The starting design is a 90-residue minibinder that rests its third and fourth helices against a mostly helical patch of its target, a DUF982 domain-containing protein from Bradyrhizobium.

Starting design: MSKKTIKAFREFLKGNKKKFERELGMNFDEMLEKYGEHKGVRRLIEVIASEYLKIKRNGKSGNYSEEKRIADKKELMDSFDDLILAVKAL

Target: MIGEHFDTRTRINMELALDRICRNRPDGESHDFRRAIAENIIRCALTGRTRLGQLVDAGERAVVQMRTERKSA

Modelled complex:
């Protein structure tokens, strides 16, 4: 799926962004966490924002949103 | 990484060495020693080397429009900036 829609540099950047978001977090190895972050990174890339900084920013914003949702419960 | 990839990247870096060293605080040899085994770093170096060689090859062909050359150089510099950002995060 990802490989069908994105060039090589974009795929590398998406992997780097996901790994960077997940590396330094206690829940970073959680399948559900990684999937949620990946979905936001993919959404960002689908809008044409494929630079590494843009993809990292999308992942970081997703983390913030998940924290806000947990806090409101 | 192949010796061909490293040679191409060094050639590209001749015109970009100051930016590389300023942003990273190390030269290319130091960066390779510290991060050369990192999958993402290696893959970005390979992308940059490939894009550089493509521009050189197309420049020899004689049907390489100025518009296409400018766009290809922009992509190359974007890839270089992405490498710098990736290494800074390590």
């Amino acid at each position: 799926m990802i490989g069908e829609h994105f060039d090589t540099r974009t795929r590398i950047n998406m992997e780097l962004a996901l790994d960077r978001i997940c590396r330094n977090r206690p829940d970073g190895e959680s399948h559900d966490f990684r999937r949620a972050i990946a979905e936001n990174i993919i959404r960002c890339a689908l809008t044409g924002r494929t630079r590494l900084g843009q993809l990292v920013d999308a992942g970081e914003r997703a983390v913030v949103q998940m924290r806000t949702e947990r806090k409101s419960a | 990484m192949s010796k061909k990839t490293i040679k191409a990247f060094r050639e590209f870096l001749k015109g970009n060495k100051k930016k590389f060293e300023r942003e990273l605080g190390m030269n290319f040899d130091e960066m390779l020693e510290k991060y050369g085994e990192h999958k993402g770093v290696r893959r970005l170096i390979e992308v940059i080397a490939s894009e550089y060689l493509k521009i050189k090859r197309n420049g020899k062909s004689g049907n390489y429009s100025e518009e296409k050359r400018i766009a290809d150089k922009k992509e190359l510099m974007d890839s270089f900036d992405d490498l710098i950002l990736a290494v800074k995060a390590l």

On the binder's third helix, K39 and R43 form salt bridges with target E15, while L44 lies against target I12 and L16. The fourth helix faces target R9, N13, R20, R51 and L52. Nothing here is measured: the structures are predictions, and each effect on binding is a computed judgment of the modelled interface.

What does D82E do? Binder D82 hydrogen-bonds to target N13 and the backbone of target L52, pairs with target R51, and nestles against both of the latter. Computed binding drops sharply, and the variant has no reliable placement on the target. The charge is unchanged, so the extra carbon probably spoils a close fit.

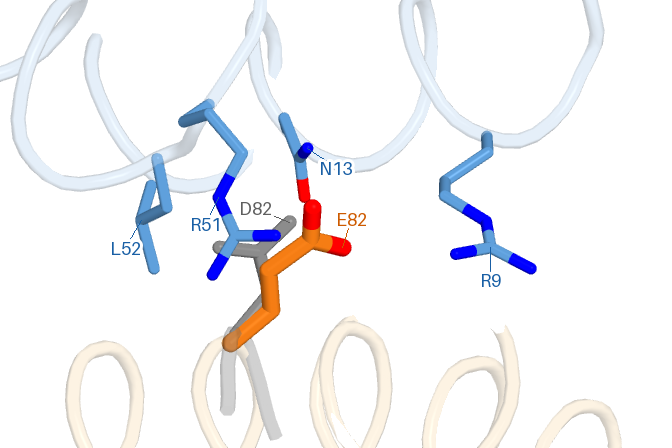
D82E with target R9, N13, R51 and L52, showing the old side chain in gray, the new in orange and target residues in blue. Here and below, any dashes link polar atoms that lie close in one sampled model; a bond that most other predictions lack is treated as absent in the text.

How does S79L fare, given that binder S79 hydrogen-bonds to target R9? It sends computed binding far down, leaving the complex uncertain. Leucine has no hydroxyl for that bond and may crowd the arginine.

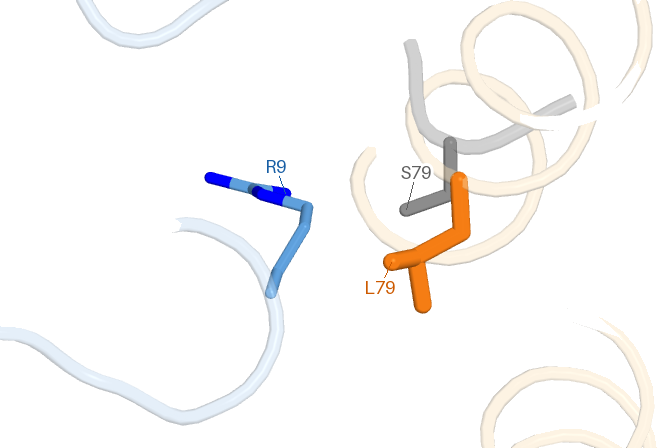
S79L beside target R9.

What about H38D, at a binder loop residue that only grazes target L16? Computed binding falls steeply, and no dependable pose emerges. So light a contact does not explain the loss.

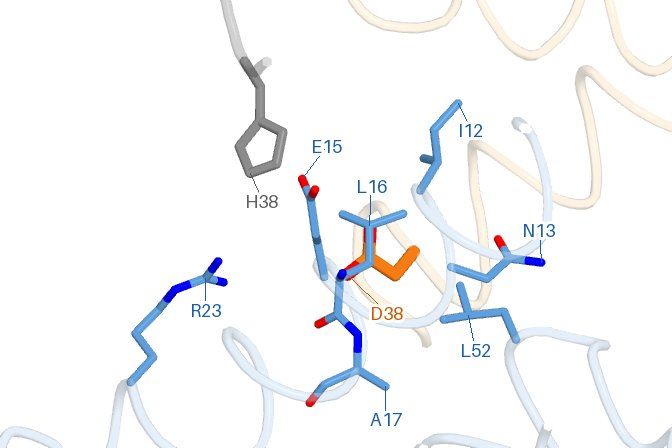
H38D laid onto the earlier pose, near target residues including I12, E15 and L16.

What follows from E75D? Binder E75 makes a backbone hydrogen bond and a salt bridge with target R9. Computed binding goes up, and the mutation is carried forward. D75 keeps the hydrogen bond but loses the salt bridge, so the contacts offer no clear reason for the gain.

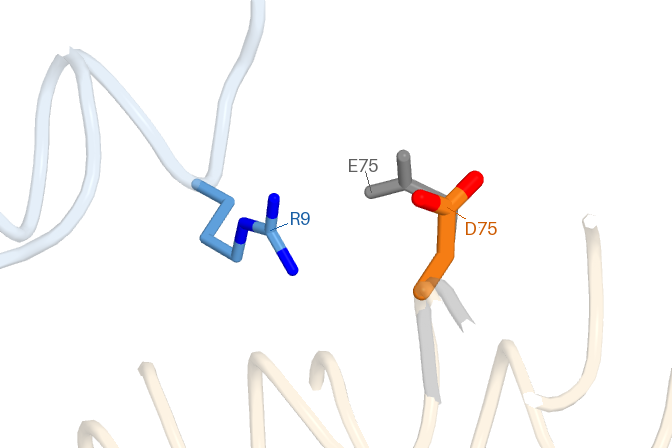
E75D beside target R9.

With D75 in place, what does V47E change? Binder V47, on the third helix, just brushes target T8, R9 and I12. Computed binding lands far below that of the best design so far. The glutamate presses against all three, and target R9 trades its hydrogen bond with binder S79 for a salt bridge with binder D78. The added charge may disturb the arrangement around that arginine.

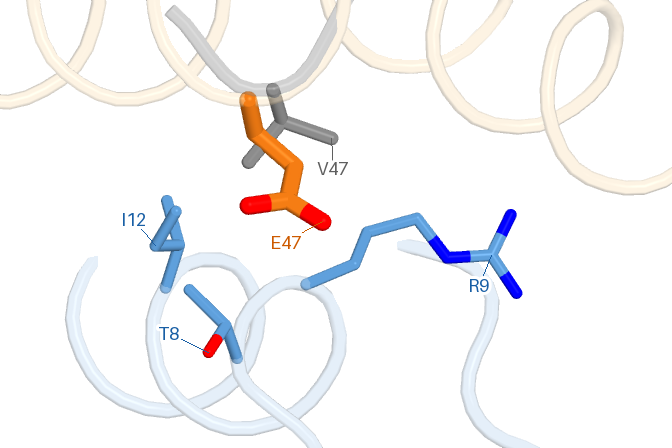
V47E with target T8, R9 and I12.

How does D82E behave on the D75 background, where binder D82 still holds target N13, R51 and L52? Again computed binding goes far down. The binder shifts, and E82 now lies against target L16 and R20, forming salt bridges with target R20 and R23. Binder E51 pairs with target R9, but binder R43 and L44 leave target I12. The new salt bridges apparently cannot replace the original fit.

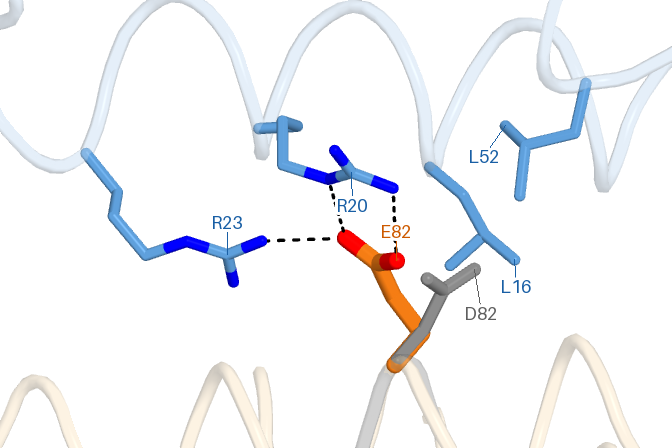
D82E with target L16, R20, R23 and L52, the old binder laid onto the new pose.

What happens with D78E, which lengthens a binder acid that leans on target R51 and pairs with its charge? There is a large fall in computed binding. E78 still touches target R51 but forms its salt bridge with target R9, and binder D82 no longer sits snugly against target R51. The longer reach seems to put the charge in a less useful place.

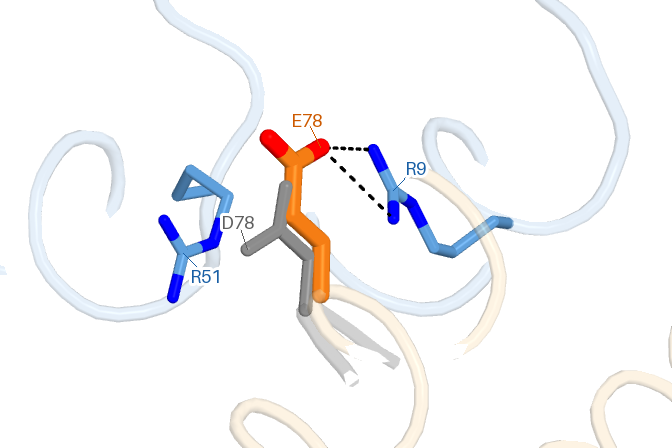
D78E with target R9 and R51.

And D81E, at another binder acid paired with target R51? Computed binding rises, so E81 joins D75 in the best design so far. The salt bridge remains. Glutamate may reach it more comfortably, though the contacts show no difference.

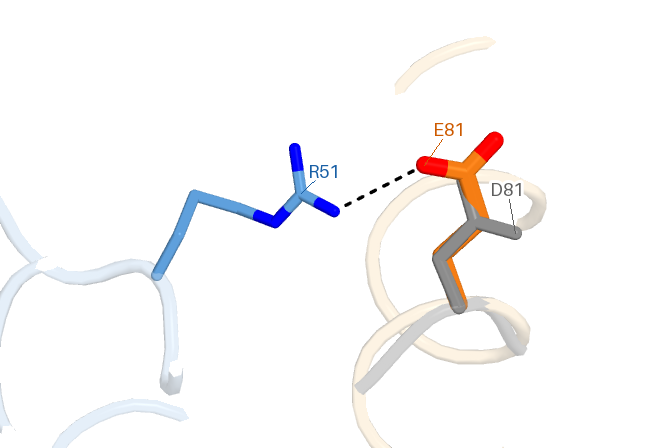
D81E beside target R51.

What does D78W do where binder D78 rests on and pairs with target R51? Computed binding goes down heavily. The tryptophan finds no lasting contact, binder E81 loses its salt bridge to target R51, and binder S79 loses its bond to target R9. Replacing this small acid with a large ring appears to unsettle its neighbors too.

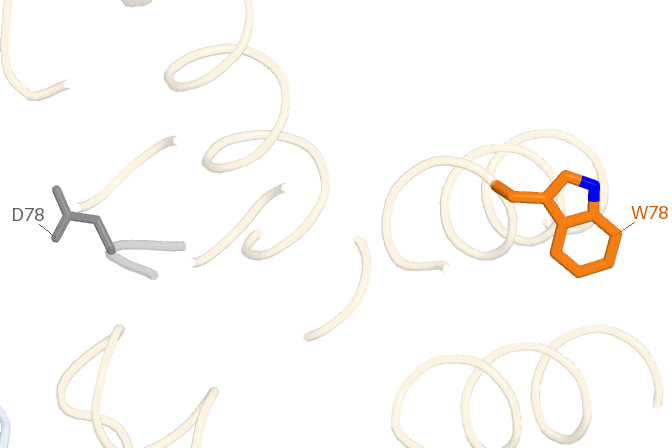
D78W, the old binder laid onto the new pose, with no target residue close enough to draw.

How does A86F turn out, when binder A86 lies at the edge of contact with target L16 and L52? The variant has far lower computed binding and no trustworthy pose. Those leucines are hydrophobic, but there may be too little room between the proteins for a ring.

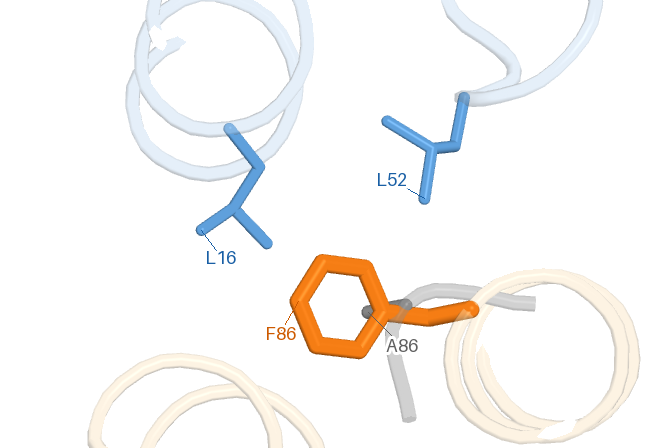
A86F with target L16 and L52.

What is the effect of R43K? Binder R43 lies on target I12 and pairs with target E15, close to the like charge of target R11. Computed binding goes down. Lysine keeps the hydrophobic contact and avoids the nearby positive charge, but loses the salt bridge, which suggests that the pairing is worth more than the relief from repulsion.

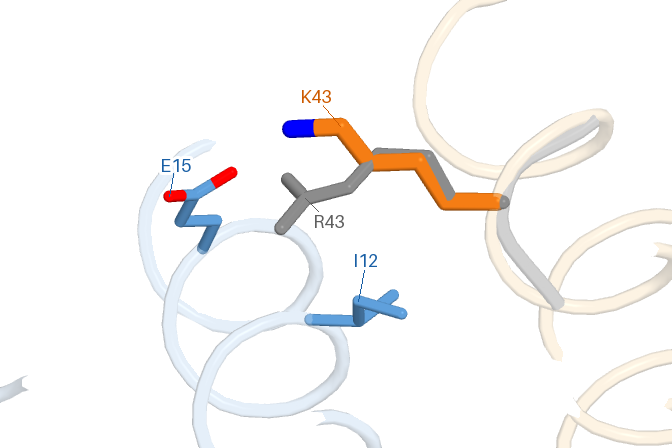
R43K with target I12 and E15.

What comes of L44Y, where binder L44 sits against target I12? Computed binding plunges, and the binder's position becomes uncertain. Tyrosine is probably too bulky for the space that leucine fills.

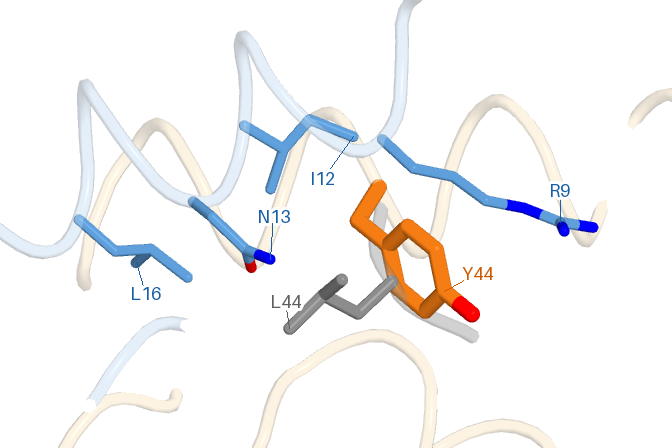
L44Y with target R9, I12, N13 and L16.

What if D78N removes the charge with which binder D78 pairs with target R51, while keeping its shape? The result is much lower computed binding. N78 still lies against that arginine, with a hydrogen bond replacing the salt bridge, and binder R43 loses its pairing with target E15. Taken with D78E and D78W, this suggests that both charge and short length matter here.

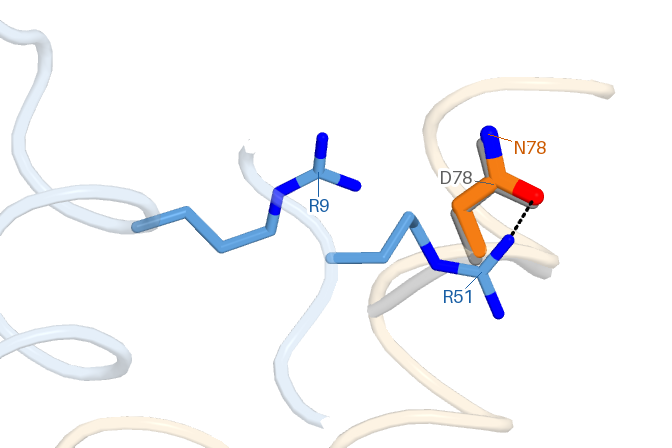
D78N with target R9 and R51.

How does the neutral mutation H38Q affect the binder loop that skims target L16? Computed binding is far down, with no reliable pose. Since an acid and an amide both fare badly, histidine may support the binder's own structure, but its target contact cannot settle that.

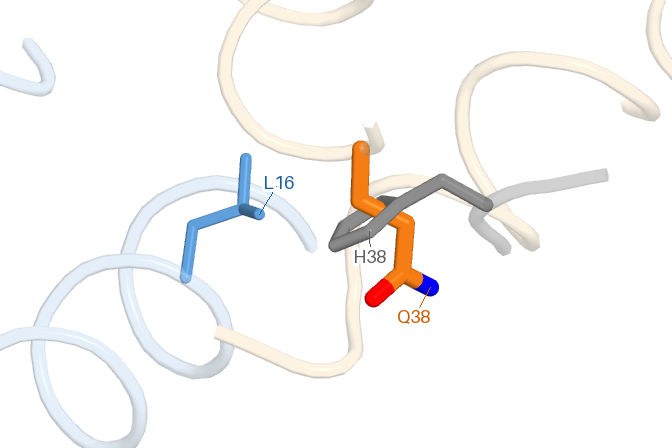
H38Q laid onto the earlier pose, beside target L16.

What does the charge reversal D82R do, amid binder D82's links to target N13, R51 and L52? It cuts computed binding severely, and no convincing complex is predicted. A long positive side chain probably fits poorly here and repels target R51.

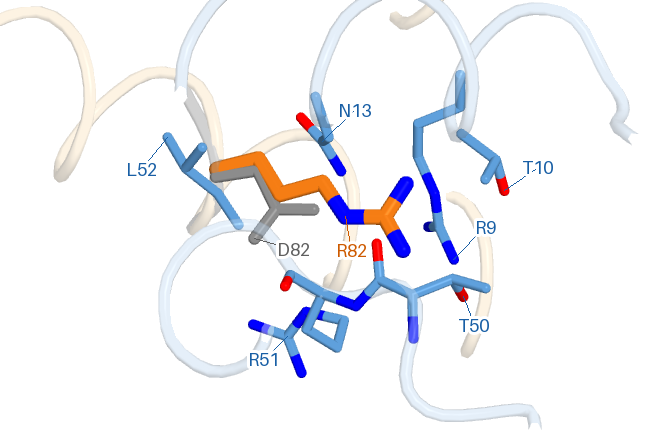
D82R laid onto the earlier pose, near target residues including R9, N13, R51 and L52.

What about A89L, near the binder's C-terminus, where alanine touches target R20? Computed binding goes up, and L89 is kept alongside D75 and E81. It still rests on target R20 and adds backbone hydrogen bonds with target R20 and R23. Elsewhere, binder D82 gains a salt bridge with target R9, and binder R43 is no longer close to target R11. Leucine may seat the helix end better against the arginine's hydrocarbon stem.

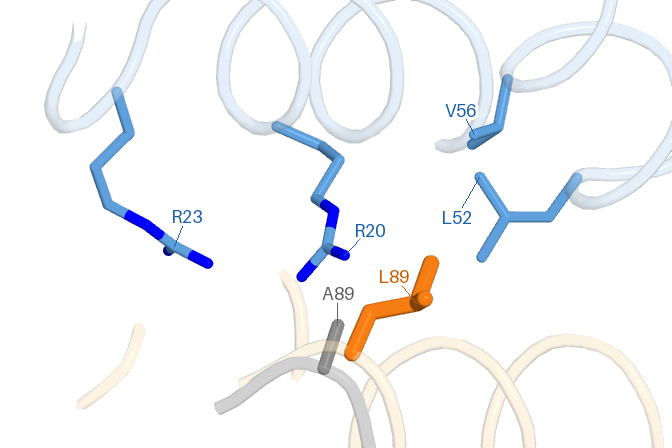
A89L with target R20, R23, L52 and V56.

How does L44F compare with this design, in which binder L44 contacts target I12 and L16? Computed binding goes down by a wide margin. The binder shifts, F44 makes no stable contact, and binder E81 loses its salt bridge to target R51. Phenylalanine lacks tyrosine's hydroxyl, so the ring itself is the likely problem in both variants.

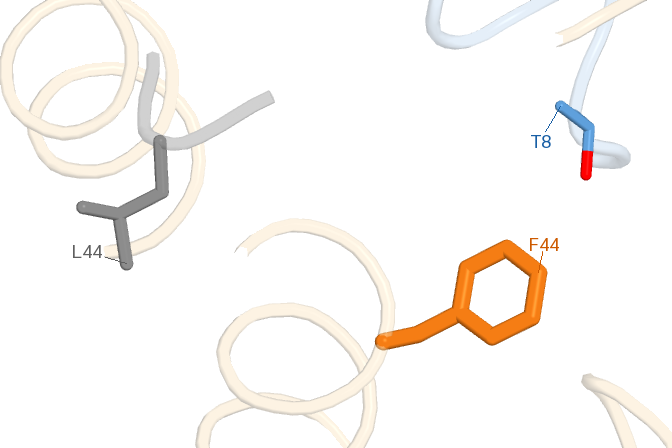
L44F near target T8, the old binder laid onto the new pose.

What does D82T do, now that binder D82 pairs with target R9 and R51 as well as bonding to target N13 and L52? A steep drop in computed binding follows, and the pose is unresolved. Threonine is small and polar, but presumably cannot stand in for a carboxylate serving several partners.

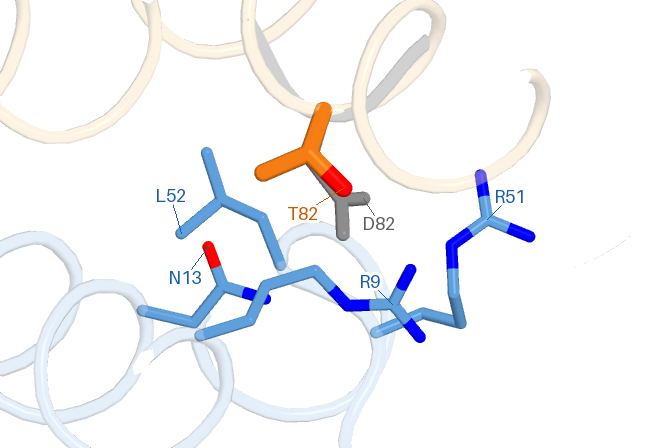
D82T laid onto the earlier pose, with target R9, N13, R51 and L52.

The best design overall carries E75D, D81E and A89L. Its computed binding is far above that of the start, and its interface is predicted with confidence.

Final design: MSKKTIKAFREFLKGNKKKFERELGMNFDEMLEKYGEHKGVRRLIEVIASEYLKIKRNGKSGNYSEEKRIADKKDLMDSFEDLILAVKLL

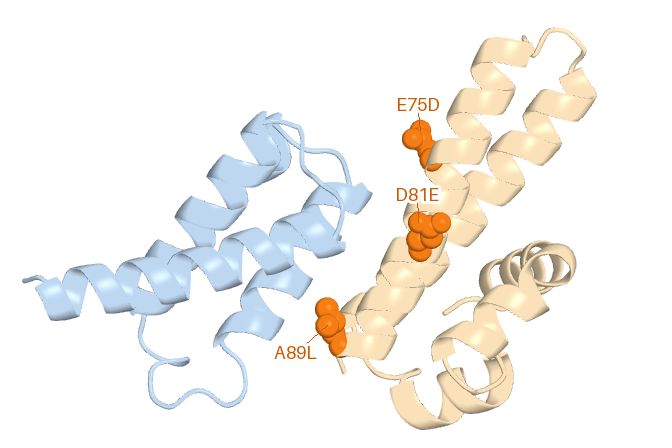
The final complex, with the target pale blue, the binder pale orange and the side chains changed by E75D, D81E and A89L as orange spheres.

The predictions favor a binder that meets target R9 and R51 with precisely placed acids on its fourth helix. Aspartate suits position 82, where it also bonds to target N13 and the backbone of target L52, and position 78, beside target R51. The preferred length depends on the site: aspartate at 75, but glutamate at 81. Binder S79 supplies a small hydrogen-bonding partner for target R9, and binder R43 reaches target E15 where lysine does not.

Around this polar core, the favored design has leucine at 44 against target I12 and L16, at 85 against target L52, and at 89 against target R20. The predictions argue against aromatic rings at binder positions 44, 78 and 86, leucine at 79, glutamate at 47, replacing H38, and changing the length or charge of D78 or D82.